# A minibinder against a deazaflavin-dependent nitroreductase family protein

The surface covered by the binder comprised neighbouring strands of the target and an adjoining stretch of loops and short helices. The target was a deazaflavin-dependent nitroreductase family protein from Actinomycetes, and the binder was a 70-residue, largely helical chain. All structures and binding changes came from a computational model's assessment of each variant, and none was measured.

Target sequence: MITTAGTKTGKIRKSPIMRIEKDGKYLAVASNGGGRANPGWVSNIRAHPVVELQDGPVKKPCVARELDGEERREWWEYGVAVWPTYLEWQRKTDRRIPLLLLEPLD

Starting binder sequence: HLSLKELAQKLFEKFFEAIDSLDDLDEATVFKMMKKFVENNSNASPKDKKEILRLMKKLFRKNMVFIEHQ

Here is the predicted structure of the unmutated complex.
Amino acid sequence: MITTAGTKTGKIRKSPIMRIEKDGKYLAVASNGGGRANPGWVSNIRAHPVVELQDGPVKKPCVARELDGEERREWWEYGVAVWPTYLEWQRKTDRRIPLLLLEPLD
Amino acid sequence: HLSLKELAQKLFEKFFEAIDSLDDLDEATVFKMMKKFVENNSNASPKDKKEILRLMKKLFRKNMVFIEHQ
Repeated sequence: MITTAGTKTGKIRKSPIMRIEKDGKYLAVASNGGGRANPGWVSNIRAHPVVELQDGPVKKPCVARELDGEERREWWEYGVAVWPTYLEWQRKTDRRIPLLLLEPLD
Repeated sequence: HLSLKELAQKLFEKFFEAIDSLDDLDEATVFKMMKKFVENNSNASPKDKKEILRLMKKLFRKNMVFIEHQ
């Protein structure tokens, strides 16, 4: 296998997200600015759900799980309270914006 | 008639919208993009643009986290 640009080679990537934290857990909102597609980090995290969260100088390993049902609704409402622009971005698209909960491994 | 602090907040909100559609960005790259964004999206004096950028970097560090992933 030739290692070239655009292949999955175990490259570490950093993606900035809004800081939405409650009780030591972080919400990752896959808003893509209200675009029609998920951001690329969604597929990466679904394939490899152990990630490192960097909150300022603090780095902590987390496990990601995708939210659904009432838990998703509750976290969505919290996320919108933190950053109301997410309502506008959800209205821009038919895509149900994925929400991933990042839970520290300690 | 916005204060520099209010203008920085407004520009930060627009900047976040612009980068949220992007992937695979580290802080150094974000801050380079932020400098260009301030230069291209404000009529402020050069001195005021430097202060706006400083305030926007502070807002970014307060309001954003990074996920490292494969």

The binder's first helix lay against the target's M18, W83 and W89. Its central loop, residues 20 to 25, passed the target's K11 to P16, and its terminal strand, residues 64 to 69, paired with the target's strands. Each mutant was made from, and compared with, the running best, initially the starting design.

## The central loop and terminal strand

The first mutant, D23->E + D24->P, was classified as reducing predicted affinity. The binder's D23 had hydrogen bonded to the target's S15 and W41 backbone, while D24 had formed a salt bridge with the target's K11. The replacements merely rested against the target's R13 and P16, respectively. Losing the polar contacts was a plausible cause, although this pair could not show which mutation mattered.

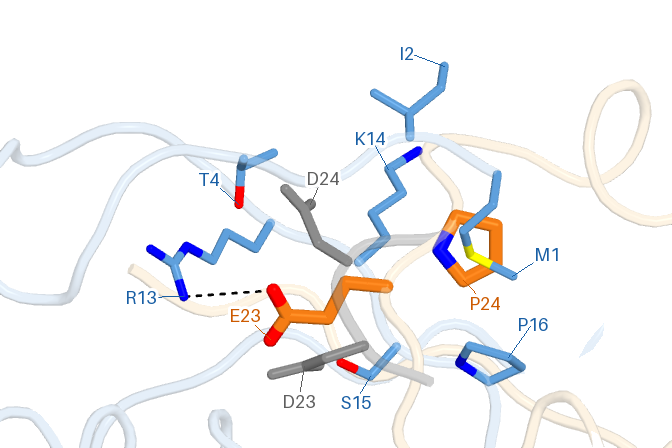
D23->E + D24->P near the target's R13 to P16, with old side chains in gray, new ones in orange and target residues in blue. Only one of the repeated predictions is pictured each time, with dashes for its possible hydrogen bonds; only those that persist from model to model count as bonds in the text.

Carrying L25->F + F66->M, the binder was predicted to attach less firmly. Both positions kept their backbone hydrogen bonds. The binder's F25 lost the leucine's contact with the target's P16, whereas M66 lay along the target's K14, S15 and P16. The binder's V65 also parted from the target's L53. Poorer nonpolar fit may have been responsible, through either mutation.

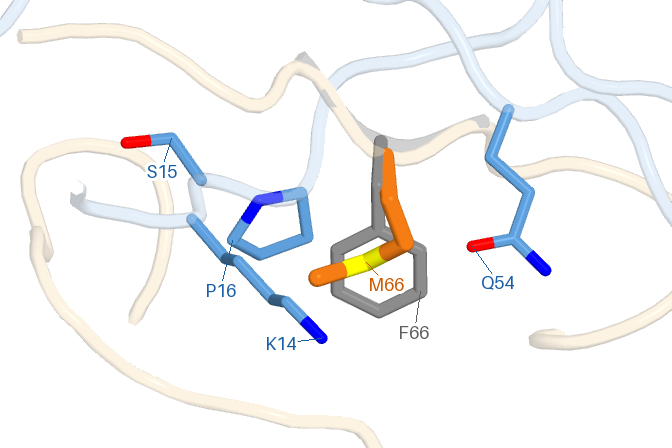
F66->M beside the target's K14, S15, P16 and Q54.

Swapping in I67->R left a much weaker binder in the model. The isoleucine had nestled among the target's I17, I45, V51 and L102. Arginine abandoned all of these for the target's S15 and W41, and the binder's H69 lost its own contacts with that pair. A charged side chain was probably ill suited to such a compact, hydrophobic pocket.

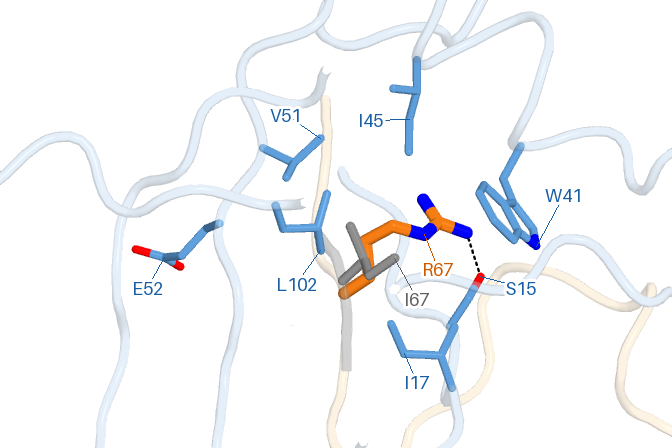
I67->R among the target's S15, I17, W41, I45, V51 and L102.

The computed affinity of the D23->E variant was about the same as that of the running best, which was retained. Glutamate gave up the hydrogen bond to the target's S15, but formed a salt bridge with its R13 and bonded to the backbone of G40 and W41. This apparently even exchange pointed to the proline, alone or in combination, as the liability in the first mutant.

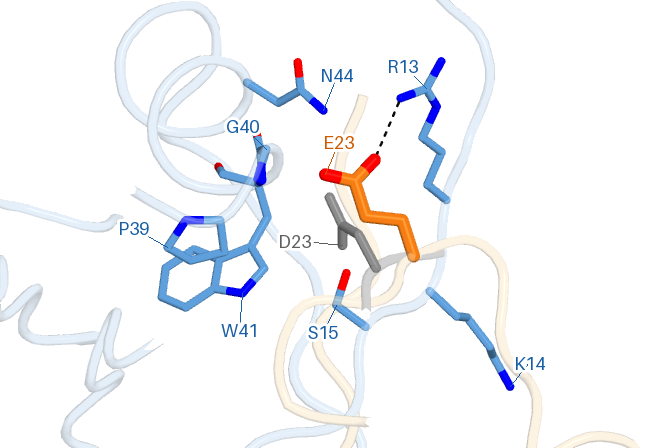
D23->E near the target's R13, S15, G40 and W41.

## The first helix and the nonpolar contacts of the strand

When E13->R was made, predicted recognition of the target continued essentially unaltered, and the mutation was not kept. Either side chain lay against the target's W83. Elsewhere, the binder's F12 lost contact with W83 and its E17 lost a salt bridge to the target's K92, while its H69 gained a hydrogen bond to the target's N44. Charge at position 13 seemed to matter little.

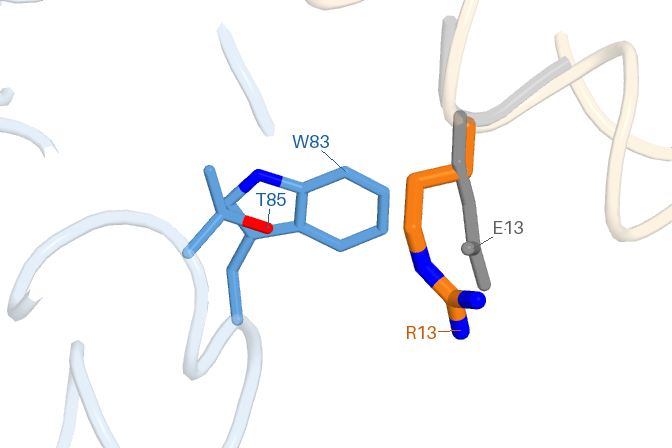
The binder's E13->R beside the target's W83 and T85.

The mutant D24->A + M64->F fell into the class with lower predicted affinity. Alanine could not make the salt bridge to the target's K11 and only grazed R13 to S15. Phenylalanine covered the target's P16, I17 and M18, as methionine had. The missing charge was the more visible loss, but a poor fit of the rigid ring could not be excluded.

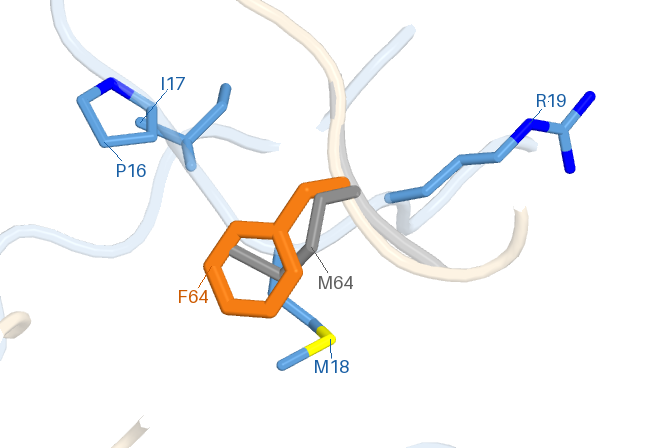
M64->F against the target's P16, I17, M18 and R19.

With V65->D + Q70->W, the binder was expected to attach far less firmly. Valine had rested on the target's I17, R19, L53 and D55. Aspartate gained a salt bridge to R19, but lost side-chain contact with I17 and approached the like-charged D55. The binder's W70 exchanged the target's G10 and N44 for I12 and H48. Placing a charge on a partly hydrophobic patch was a likely penalty, though the tryptophan may have contributed.

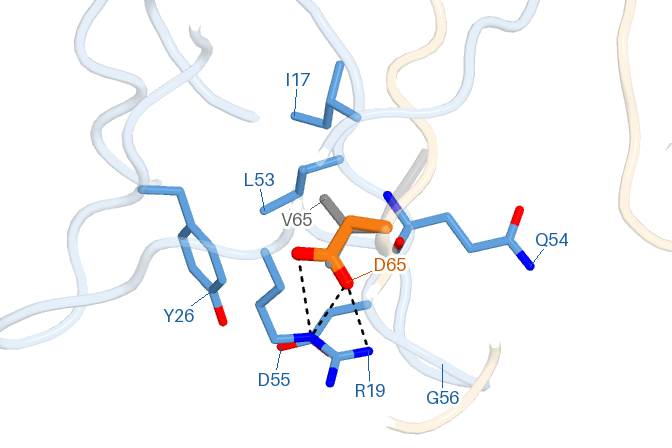
V65->D among the target's I17, R19, L53 and D55.

Introducing I67->Y gave a far weaker predicted binder. Tyrosine kept the isoleucine's partners and also reached the target's S15, W41 and L53, so a simple loss of contacts did not explain the result. Taken with the arginine mutant, it suggested that the pocket accommodated neither extra bulk nor a polar tip.

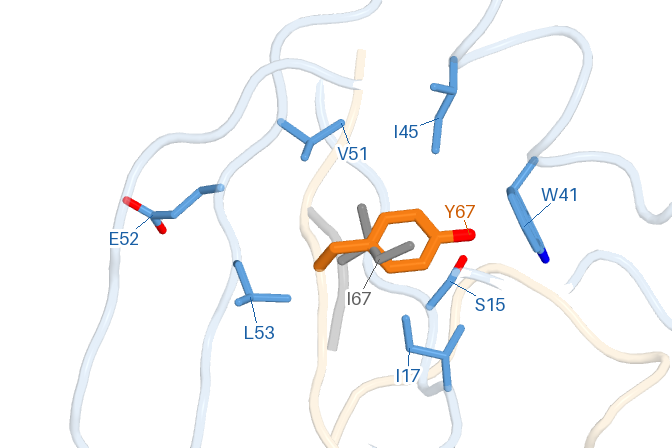
I67->Y among the target's I17, W41, I45, V51 and L53.

For the F66->R variant, modelled affinity was far below that of the running best. Arginine kept the backbone pairing with the target's Q54 and added another hydrogen bond to it. However, it left the target's P16, on which the phenyl ring had rested, and brought a positive charge near K14. Lost nonpolar contact and repulsion presumably outweighed the new bond.

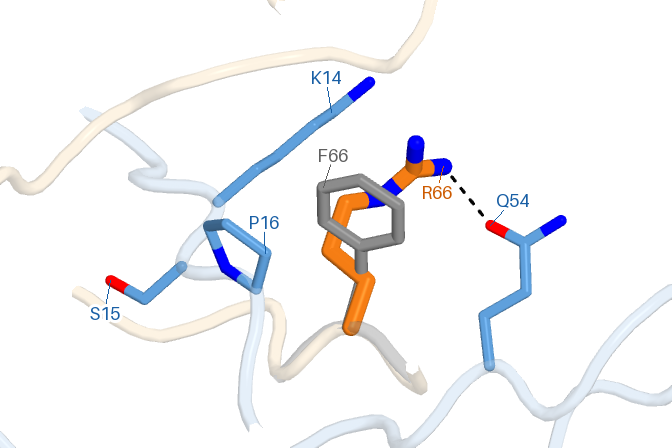
F66->R beside the target's K14, P16 and Q54.

## Around the target's tryptophans

Once D23->I was made, recognition remained much the same in the model, and the running best stood. Isoleucine replaced the aspartate's hydrogen bonds with nonpolar contact on the target's W41, and the binder's S21 gained a hydrogen bond to the target's N32. Position 23 thus appeared to accept quite different chemistries.

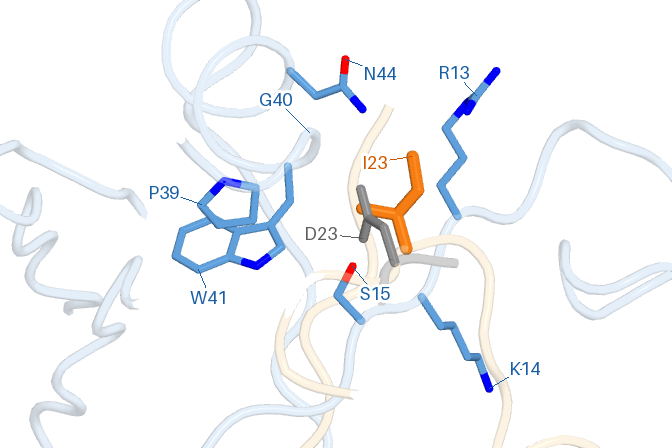
D23->I near the target's S15, G40 and W41.

The mutant F16->T + F66->D was classed as affinity-reducing by prediction. The binder's F16 had spanned the target's M18, W83 and W89, whereas the small threonine reached only W83. Its D66 retained the backbone bond to the target's Q54 but no longer covered P16. Removing either aromatic ring could have accounted for the decline.

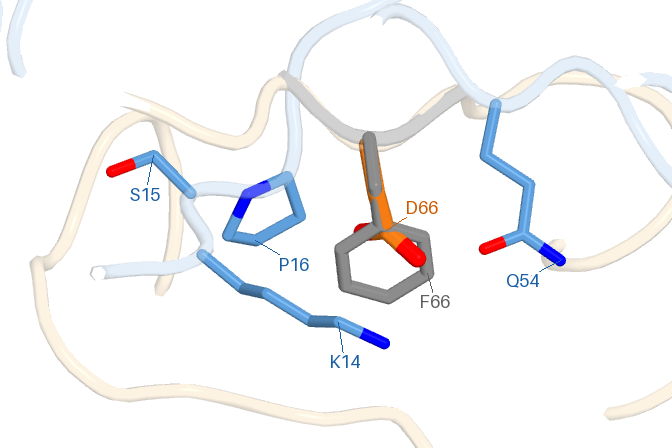
F66->D beside the target's K14, P16 and Q54.

Carrying E17->Q, the binder was predicted to attach more firmly, and this mutant became the running best. Glutamine gave up the salt bridge to the target's K92, stayed on W89 and hydrogen bonded to the backbone of G33. Unlike a carboxylate, an amide can donate a hydrogen bond, which may have suited this site. The binder's S21 also gained contacts with the target's P16, P39 and W41, although its F60 left P16, so the benefit may have been partly indirect.

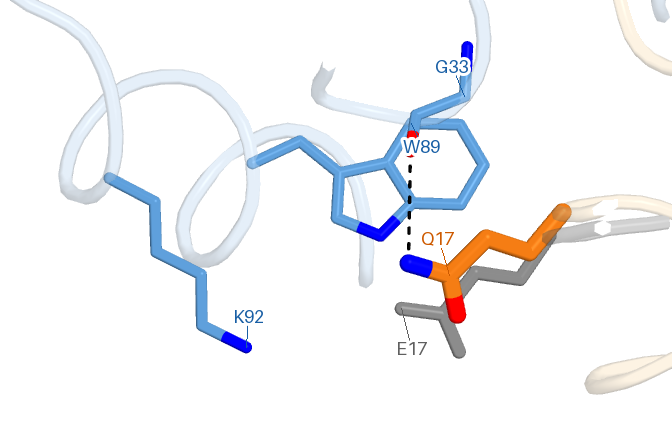
E17->Q near the target's G33, W89 and K92.

Adding F60->V + M64->R to this design left it a much weaker binder by computation. Neither residue at binder position 60 touched the target consistently. The binder's R64 retained only M18 of the methionine's partners on the target, and its F16 lost M18, W83 and W89. The nonpolar cluster seemed to have been disrupted, whether by the new charge or by altered packing within the binder.

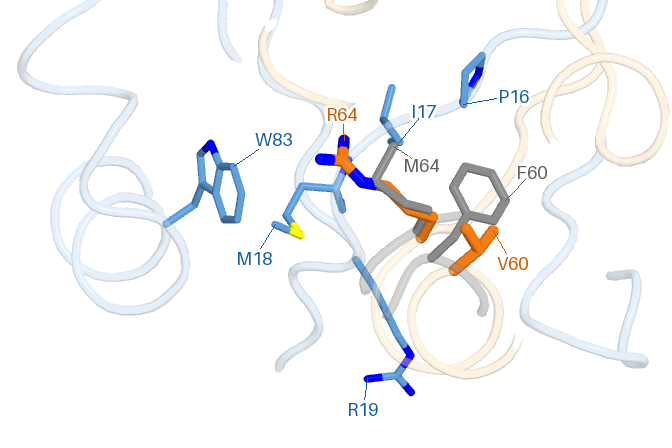
F60->V + M64->R near the target's P16, I17, M18 and W83.

The E13->A variant had about the same predicted affinity as the running best and was not carried forward. Even alanine reached the target's W83. As with arginine, the result suggested that the glutamate's carboxylate contributed little.

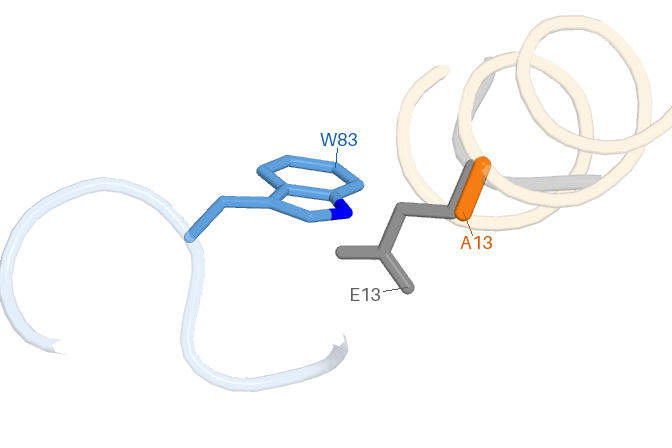
E13->A beside the target's W83.

## The loop and the two ends of the strand

When D24->Y was made, modelled recognition deteriorated. In the running best, the binder's D24 formed its salt bridge with the target's R13. Tyrosine lay against the target's K11 and R13 and hydrogen bonded to the latter, but could not pair charges. The binder's S21 also lost its bonds to the target's P16 and W41. Every replacement at position 24 had removed a salt bridge, consistent with a preference for an acid.

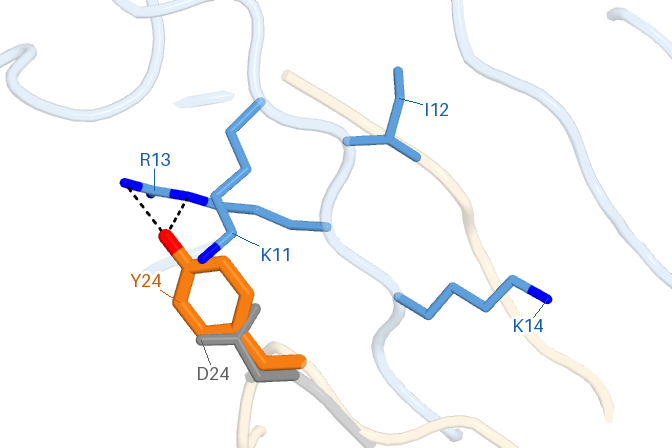
D24->Y near the target's K11, R13 and K14.

The mutant N63->P was classified as strongly reducing predicted affinity. Proline kept the backbone hydrogen bond to the target's R19 and added contact with M18, so the contacts offered no explanation. Its constrained ring may have strained the binder where the third helix led into the strand.

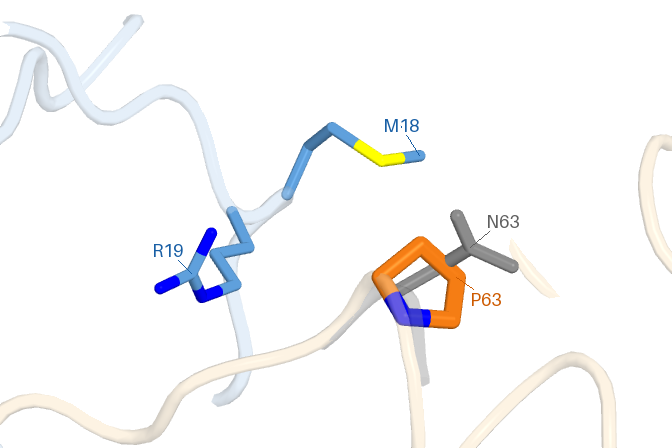
N63->P beside the target's M18 and R19.

Bearing L22->D + M64->W, the binder was computed to attach far less firmly. Position 22 lost its backbone hydrogen bond to the target's S15, while tryptophan kept the methionine's partners. The binder's F16 parted from the target's W83, and its S21 from P16 and P39. Either a disturbed loop or crowding by the large indole could have been responsible.

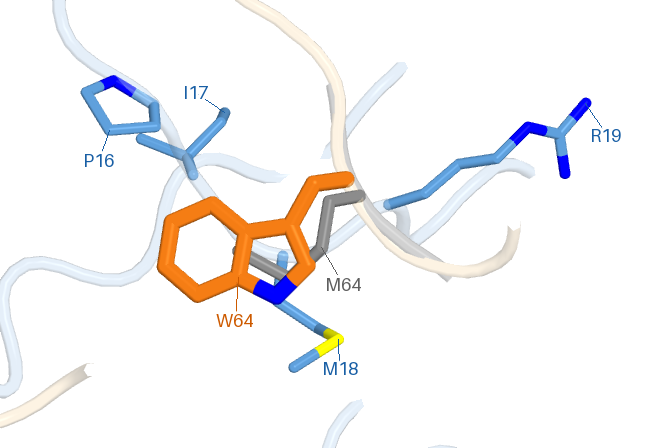
M64->W against the target's P16, I17 and M18.

Swapping in S21->G + E68->H left a stronger predicted binder, which became the running best. The binder's E68 had formed a salt bridge with the target's K14 but sat close to the like-charged E52. Histidine gave up the bridge and hydrogen bonded to the target's E52 and Q54. Glycine shed the serine's bonds to the target's P16 and W41, while the binder's F60 returned to P16. Relief of repulsion was an attractive explanation, but a more flexible loop may also have helped.

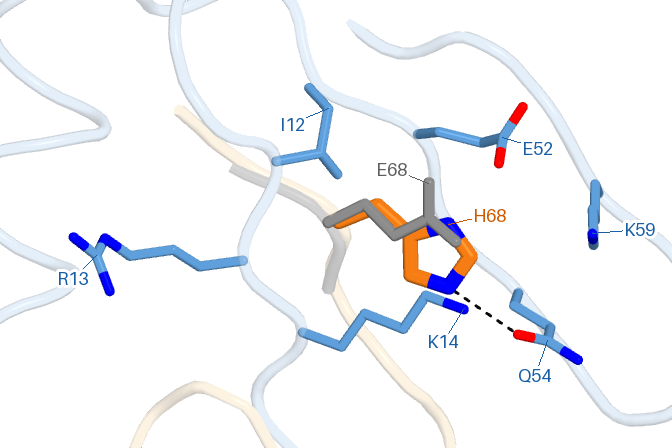
E68->H among the target's K14, E52 and Q54.

## The assembled interface

The best design overall carried E17->Q + S21->G + E68->H. It was predicted to bind far better than the starting design, with a confidently modelled interface.

Final binder sequence: HLSLKELAQKLFEKFFQAIDGLDDLDEATVFKMMKKFVENNSNASPKDKKEILRLMKKLFRKNMVFIHHQ

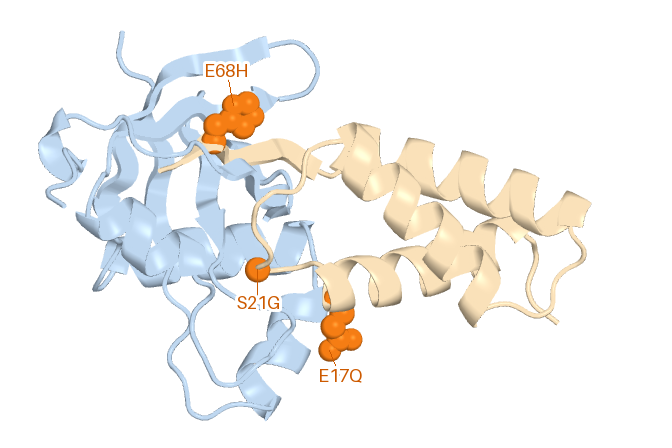
The final complex, with the target in pale blue, the binder in pale orange and the side chains that differ from the start as orange spheres.

The predictions favored a binder strand that paired with the target's backbone and presented well-fitted nonpolar side chains. The clearest preferences were isoleucine at binder position 67, in the pocket formed by the target's I17, I45, V51 and L102, and phenylalanine at 66, over the target's P16. The binder's F16, L25, M64 and V65 also appeared worth preserving, although they were changed only in pairs.

Among the binder's polar positions, the predictions favored aspartate at 24, facing the target's K11 and R13, and a neutral amide at 17, beside the target's G33. Histidine at 68, next to the target's E52, was favored together with glycine at 21. Positions 13 and 23 tolerated varied side chains. The changes to avoid were bulk or charge at 67, a positive charge at 66, proline at 63, loss of the acid at 24 and, less certainly, charged or larger residues at 64 and an acid at 65.